Reshaping a minibinder against a TNT domain-containing protein

The target, a TNT domain-containing protein from Thermoanaerobacteraceae (possibly one domain of it): MTAEKVETTTVKEATSSSSKVASKWLDKNGKYIWPPNDGFECTPVKKVFKPGERFDKYGKEMGRYFTALIGTPFEMRSLPSEYKITKSYNIYEVIEPFEAWEGKISPWFDQPGGGIQYKMPKTIEELINEGYIKKVKTE

The starting minibinder, 66 residues long: NEDDEEEVANFIVLALMAQQEGDTELFKIAMKQLKGKEELIEKVLEKNKDNEIFRAAKKVVEAALQ

Here is the predicted structure of the unmutated complex.
């Protein structure tokens, strides 16, 4: 097997779970078809984040979504599989208390879900700028 | 901007995945979103040149844009 064929095989193995992302999850304009109920399996409940608590997120600070209980395995987040390759992984720490919605993640994108996610009251960028959280780590 | 860079990165990888699976509809969707964004594509590919997934995707995307 040539070096080129070995590299191609390795890349295919690294993207194998992503190879199941069919066009059924993207519309004609390249927009994802997101789950109903903001991705919550059931009605979410209020959660008060306390100083020192941490949560993580795939993707940068522009949204209120894709945050989870720190350390949640990727497949339990029900995100598009390519996000594992294309999105940064970020950890945040709470500085000042705030209220968010908490709930179990429904299956979606051919991922099993089952993790705990949060819907933030505002964007991560806003929470940082207003002093509620700080970014601890980006990978 | 960086949101545009992440979106382009996503379609670059989707194009590779679509080609690997023979998903011609997904491939067309990805390449439609990349059309006309050659400067941003080059920037994203250069930023990720040490990533083997992006190196493979570069070959696929550049061939499709010629």
């Amino acid at each position: 097997m040539t070096a080129e064929k070995v590299e191609t095989t390795t890349v295919k193995e690294a993207t194998s779970s992503s190879s199941k992302v069919a066009s059924k999850w993207l519309d004609k304009n390249g927009k994802y078809i997101w789950p109903p109920n903001d991705g919550f399996e059931c009605t979410p409940v209020k959660k008060v984040f306390k100083p020192g608590e941490r949560f993580d997120k795939y993707g940068k600070e522009m949204g209120r979504y894709f945050t989870a209980l720190i350390g949640t395995p990727f497949e339990m987040r029900s995100l598009p599989s390519e996000y594992k390759i294309t999105k940064s992984y970020n950890i945040y720490e709470v500085i000042e208390p705030f209220e968010a919605w908490e709930g179990k993640i429904s299956p979606w994108f051919d991922q099993p879900g089952g993790g705990i996610q949060y819907k933030m009251p505002k964007t991560i960028e806003e929470l940082i700028n207003e002093g509620y959280i700080k970014k601890v780590k980006t990978e | 901007n960086e949101d545009d860079e992440e979106e382009v990165a996503n379609f670059i990888v989707l194009a590779l995945m679509a080609q690997q699976e023979g998903d011609t509809e997904l491939f067309k969707i990805a390449m439609k979103q990349l059309k006309g964004k050659e400067e941003l594509i080059e920037k994203v590919l250069e930023k990720n040149k040490d990533n083997e997934i992006f190196r493979a995707a570069k070959k696929v995307v550049e061939a499709a844009l010629q």

The site spans a target helix bearing Val11, Thr15 and Ser19, a loop from Leu26 to Tyr32, and a patch around Lys60 and Glu82 to Lys87. The binder's first helix supplies most of the contacts, helped by its second and fourth. All structures and outcomes here are computed, and none has been checked by experiment. Each mutant is compared with the parent sequence, meaning the best design so far.

1. Q: What does F11Y do in the binder's first helix? A: It is predicted to be neutral. Tyr11 rests on target Gly30 as phenylalanine does, and adds hydrogen bonds to the Gly30 backbone and Lys31. These may merely replace bonds to water. The change is not kept.

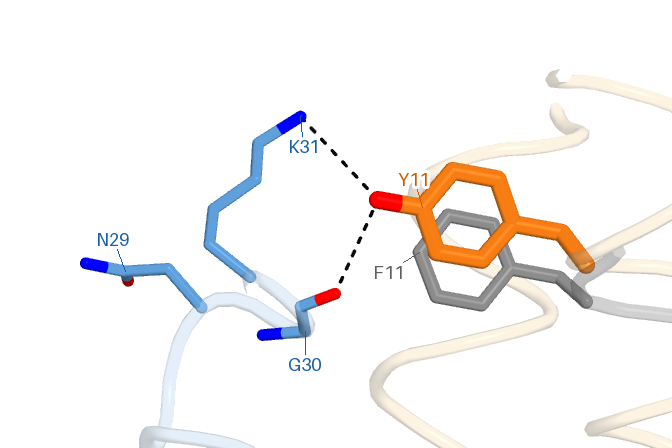
F11Y, with the old side chain in gray, the new one in orange, and target Asn29, Gly30 and Lys31 in blue. Dashes in these pictures mark polar contacts in a single prediction; a bond that most other predictions lack is treated as absent in the text.

2. Q: How does E21L fare, farther along that helix? A: Predicted affinity decreases sharply. Binder Glu21 lies against target Ser19, whereas the mutant cannot be placed reliably on the target. Leucine may be a poor partner for this small polar residue.

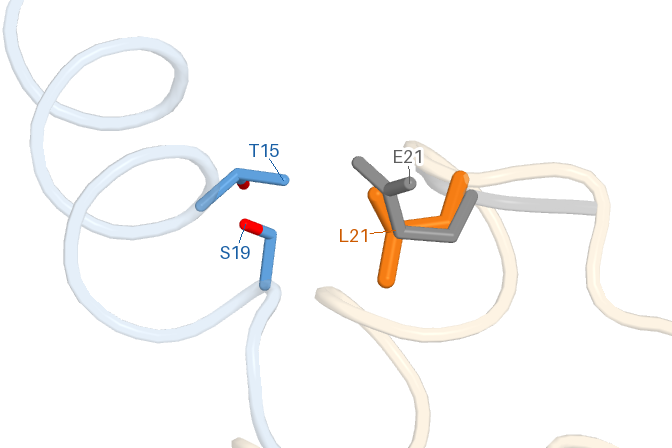
E21L beside target Thr15 and Ser19.

3. Q: What follows from combining D3Y, F11Y and Q33N? A: Predicted affinity increases greatly. In the binder's opening loop, Asp3 only grazes target Met62, while the larger Tyr3 lies against both Glu61 and Met62. Tyr11 again bonds to the target's Gly30 backbone, and Asn33 in helix 2 keeps a backbone bond to target Asn29 but leaves Gly30. F11Y alone is neutral, so the gain probably involves the other changes. This mutant becomes the parent sequence.

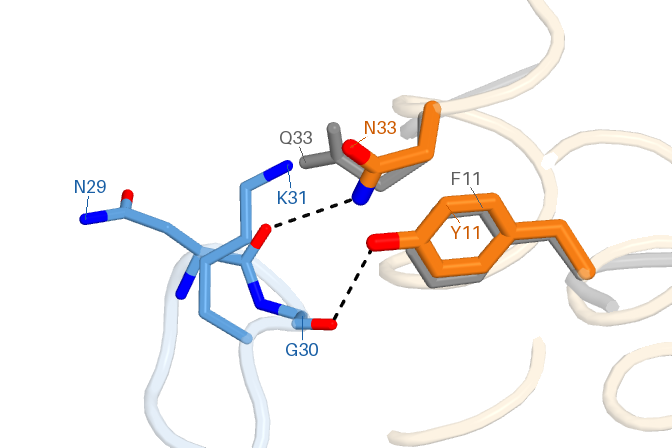
Q33N and F11Y with target Asn29, Gly30 and Lys31.

4. Q: What about E6T, L14Y and E21N, all in helix 1? A: This mutant is much less likely to bind, by the model. In the parent sequence, Glu6 hydrogen-bonds to target Lys60 and Ser88, Leu14 touches target Leu26 and Glu82, and Glu21 meets target Ser19. The mutant yields no trustworthy complex, and the three effects cannot be separated.

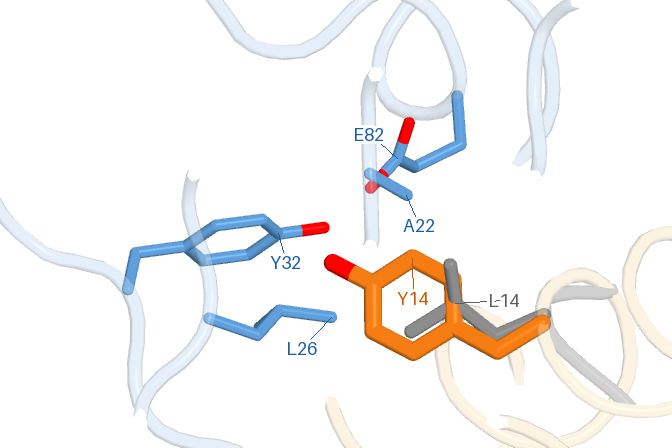
L14Y, overlaid on the parent's pose, among target Ala22, Leu26, Tyr32 and Glu82.

5. Q: What happens with Y3E in the opening loop? A: Predicted affinity decreases. The ring's contacts with target Glu61 and Met62 disappear, and glutamate finds no lasting partner. An aromatic surface plausibly suits the methionine better, while an acid may be repelled by Glu61. Tyr3 stays.

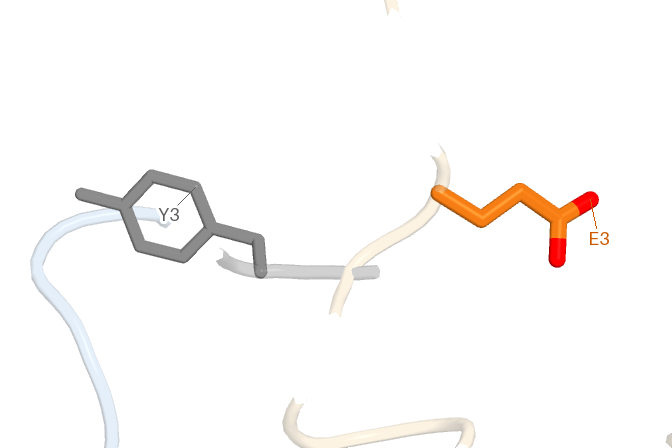
Y3E, with the old binder overlaid on the new pose and no target residue near enough to draw.

6. Q: How do E2D, Y3P and L26Y act together? A: They are predicted to be strongly deleterious. In the parent sequence, Glu2 forms a salt bridge with target Lys60, Tyr3 covers target Glu61 and Met62, and Leu26 in helix 2 meets target Ser19. The mutant's placement is too uncertain to show which contact matters.

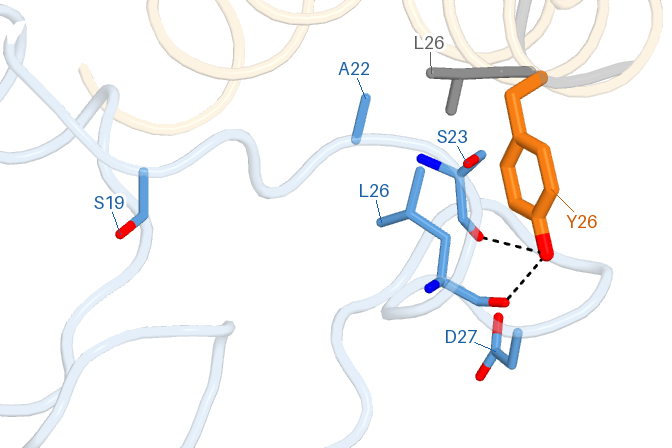
Binder L26Y near target Ser19, Ala22, Ser23, Leu26 and Asp27.

7. Q: What is the effect of I29K in helix 2? A: Predicted affinity decreases steeply. Isoleucine leans on target Lys28, whereas lysine hydrogen-bonds to target Ser23 and the Leu26 backbone. Other polar contacts appear too, but binder Glu6 loses its bonds to target Ser88, and binder Asn10 its bond to target Tyr32. The new bonds may come at the expense of more valuable ones.

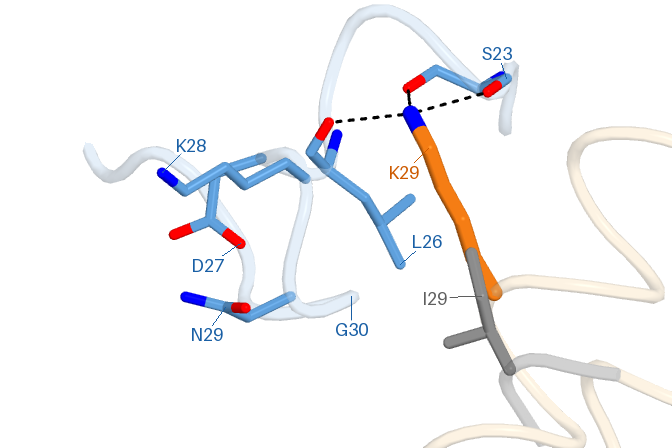
I29K with target Ser23 and Leu26 through Gly30.

8. Q: Where do Y11G, M17H and E52D lead? A: By the model, binding becomes far less likely. The changes remove Tyr11's ring from target Gly30, replace the flexible Met17 against target Thr15, Ser18 and Ser19, and shorten a helix 4 acid near target Glu7. Glycine may also loosen helix 1, but no dependable structure emerges to explain the loss.

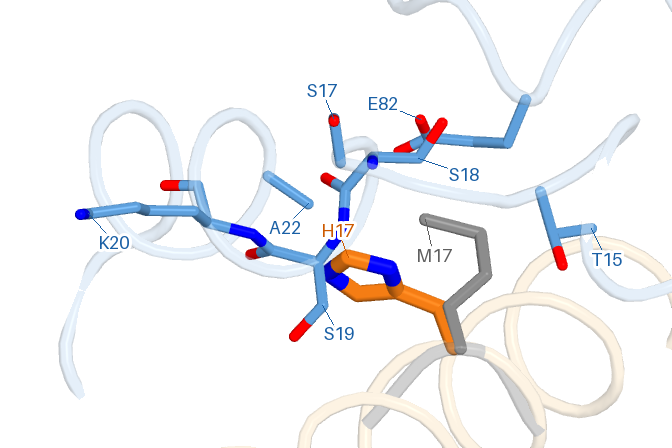
M17H, overlaid on the parent's pose, near target Thr15, Ser18, Ser19 and Glu82.

9. Q: What does D23E do in the loop after helix 1? A: Predicted affinity is essentially unchanged. Aspartate hydrogen-bonds to target Ser23, while the longer glutamate only brushes it, which suggests that this bond contributes little. Asp23 stays.

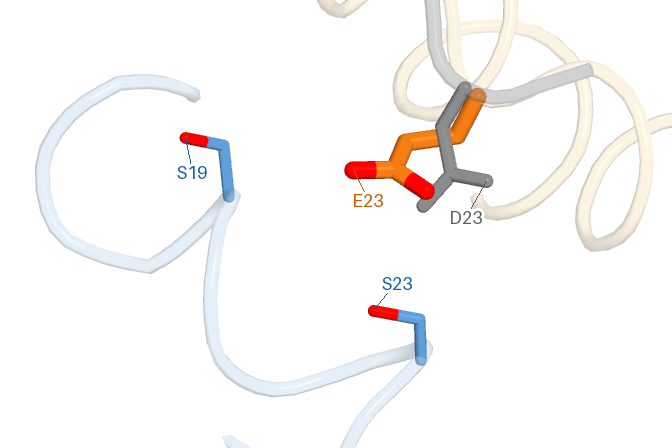
D23E beside target Ser19 and Ser23.

10. Q: How does a mutant with Y3D, N10E and Y11H compare? A: Predicted affinity decreases greatly. Asp3 gains a salt bridge to target Arg64, and His11 retains the bond to the target's Gly30 backbone. However, Glu10 merely touches target Tyr32, where Asn10 bonds to both Tyr32 and Thr86. A charge near target Glu82 may be costly, although N10E is not tested alone.

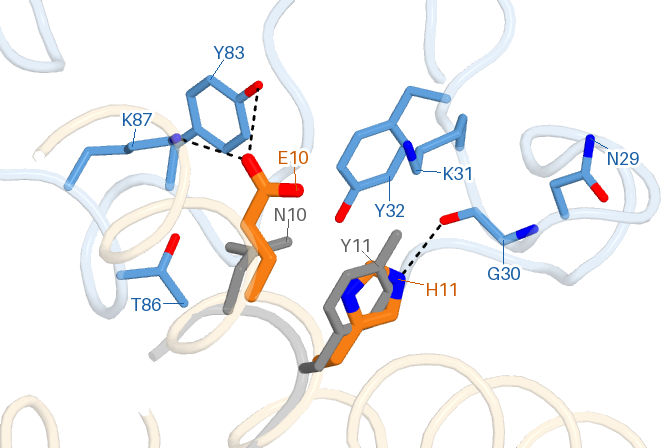
N10E and Y11H with target Gly30, Lys31, Tyr32, Tyr83 and Thr86.

11. Q: What comes of N10T in helix 1? A: It is predicted to be strongly beneficial. Thr10 keeps the hydrogen bond to target Thr86 and sits against Tyr32 instead of bonding to it. Binder Val13, Leu16 and Met17 now reach target Val11, as Met17 and Gln20 let go of target Thr15. Threonine's compact shape may let the helix settle into better hydrophobic contact. This mutant becomes the parent sequence.

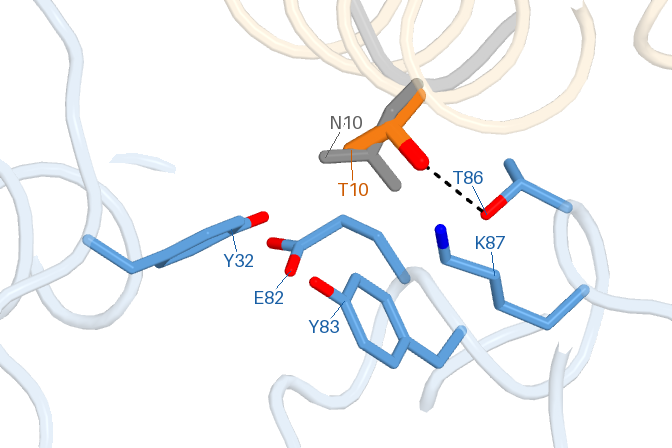
N10T among target Tyr32, Glu82, Tyr83, Thr86 and Lys87.

12. Q: And E6N, a helical turn earlier? A: The mutant is less likely to bind, by the model. Glu6 fits against target Gly59, Lys60 and Lys87, bonding to Ser88 and the Lys60 backbone. Asn6 retains only the Lys87 contact, probably because it lacks glutamate's reach and charge.

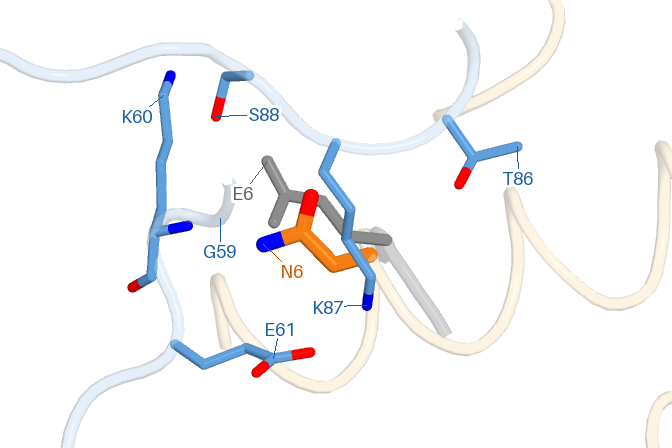
E6N with target Gly59, Lys60, Lys87 and Ser88.

13. Q: How does L16F in helix 1 turn out? A: It is predicted to be neutral. Both side chains touch target Val11, so this spot seems to accept either hydrophobic shape. A salt bridge from binder Glu7 to target Lys31 is lost without an evident net cost. Leu16 stays.

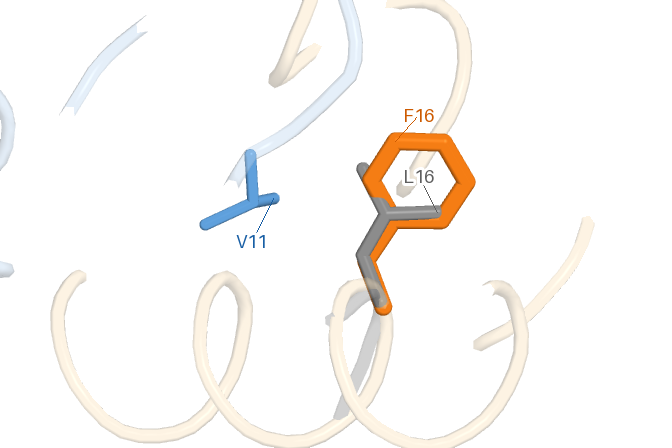
L16F next to target Val11.

14. Q: What results from Q20R, L26V and E52L? A: Predicted affinity decreases sharply. Arg20 trades glutamine's bond to the target's Val11 backbone for one to Thr15. Val26 meets target Ala22 and Ser23 instead of Ser19, and Leu52 gives up a bond to target Thr9. Binder Val13 and Leu16 also leave target Val11, a possible cause that cannot be traced to any one change.

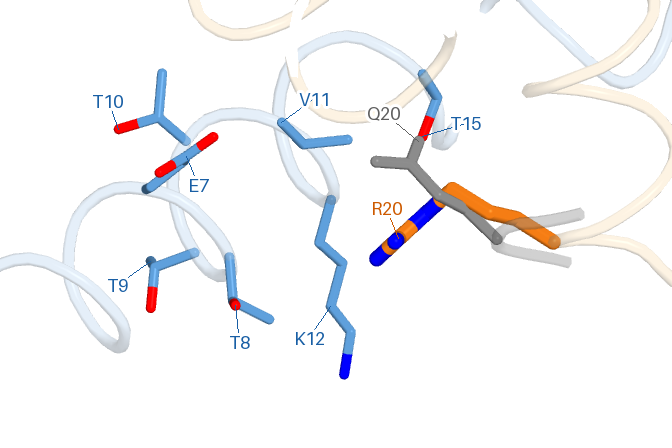
Q20R near target Thr10, Val11, Lys12 and Thr15.

15. Q: What do E5L, L16Q and E21Q do in helix 1? A: Together they are predicted to be deleterious. Position 5 has no stable target contact either way. Gln16 loses leucine's contact with target Val11, Gln21 loses glutamate's bonds to target Ser19, and the binder shifts. Either loss could contribute.

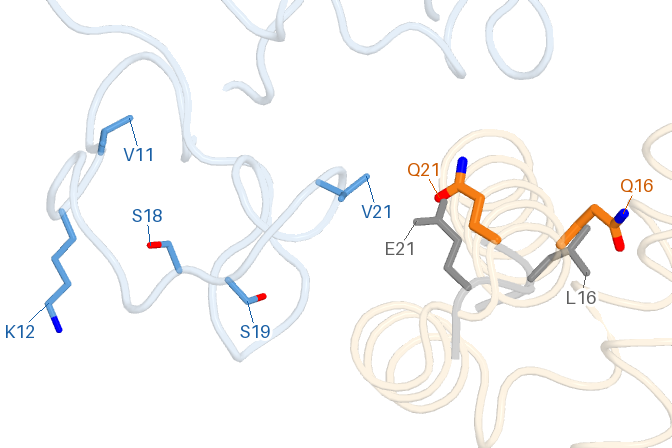
E21Q and L16Q with target Val11, Lys12, Ser18, Ser19 and Val21.

16. Q: How do L14N, D23H and I53V fare? A: Predicted affinity decreases. Asn14 adds bonds to target Tyr32 and Glu82, but His23 loses aspartate's bond to target Ser19. In helix 4, Ile53 spans target Thr9 to Val11, Ala14 and Ile85, while Val53 reaches only Ile85. The binder shifts, and the lost contacts may outweigh the new bonds.

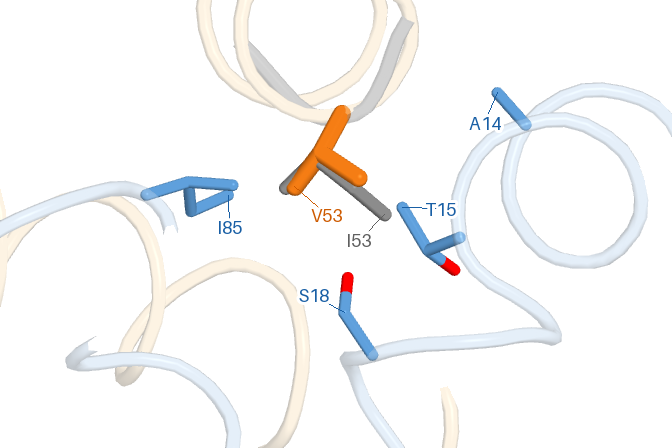
I53V, with the old binder overlaid on the new pose, near target Ala14, Thr15, Ser18 and Ile85.

The best design overall is mutant 11, which carries D3Y, N10T, F11Y and Q33N and has far higher predicted affinity than the start: NEYDEEEVATYIVLALMAQQEGDTELFKIAMKNLKGKEELIEKVLEKNKDNEIFRAAKKVVEAALQ

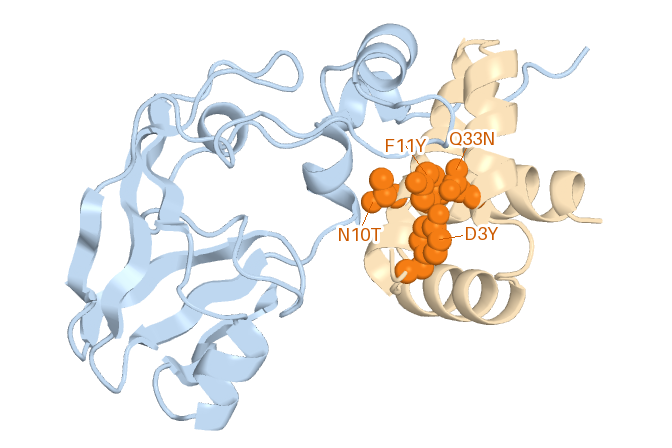
The final complex, with the target in pale blue, the binder in pale orange and the changed side chains as orange spheres.

What does this target want from a binder? The predictions favor a first helix with a hydrophobic middle and acidic anchors on either side. Single changes support Glu6 reaching target Lys60 and Ser88, a compact Thr10 against target Tyr32 and Thr86, and Glu21 at target Ser19. They also favor tyrosine over glutamate at binder position 3, although in the final complex that tyrosine bonds to target Lys31 instead of covering Met62.

Binder Val13, Leu16, Met17 and Ile53 gather around target Val11, with Val13 and Ile53 also covering Ile85. Hydrophobic side chains appear preferable here, though that inference rests mostly on contacts and combined changes. There is room for phenylalanine or tyrosine at binder position 11, leucine or phenylalanine at 16, and either acid at 23.

The predictions argue against asparagine at binder position 6, leucine at 21 and lysine at 29, and more tentatively against an acid at 10. Extra hydrogen bonds do not reliably raise predicted affinity, especially when existing anchors are lost along the way.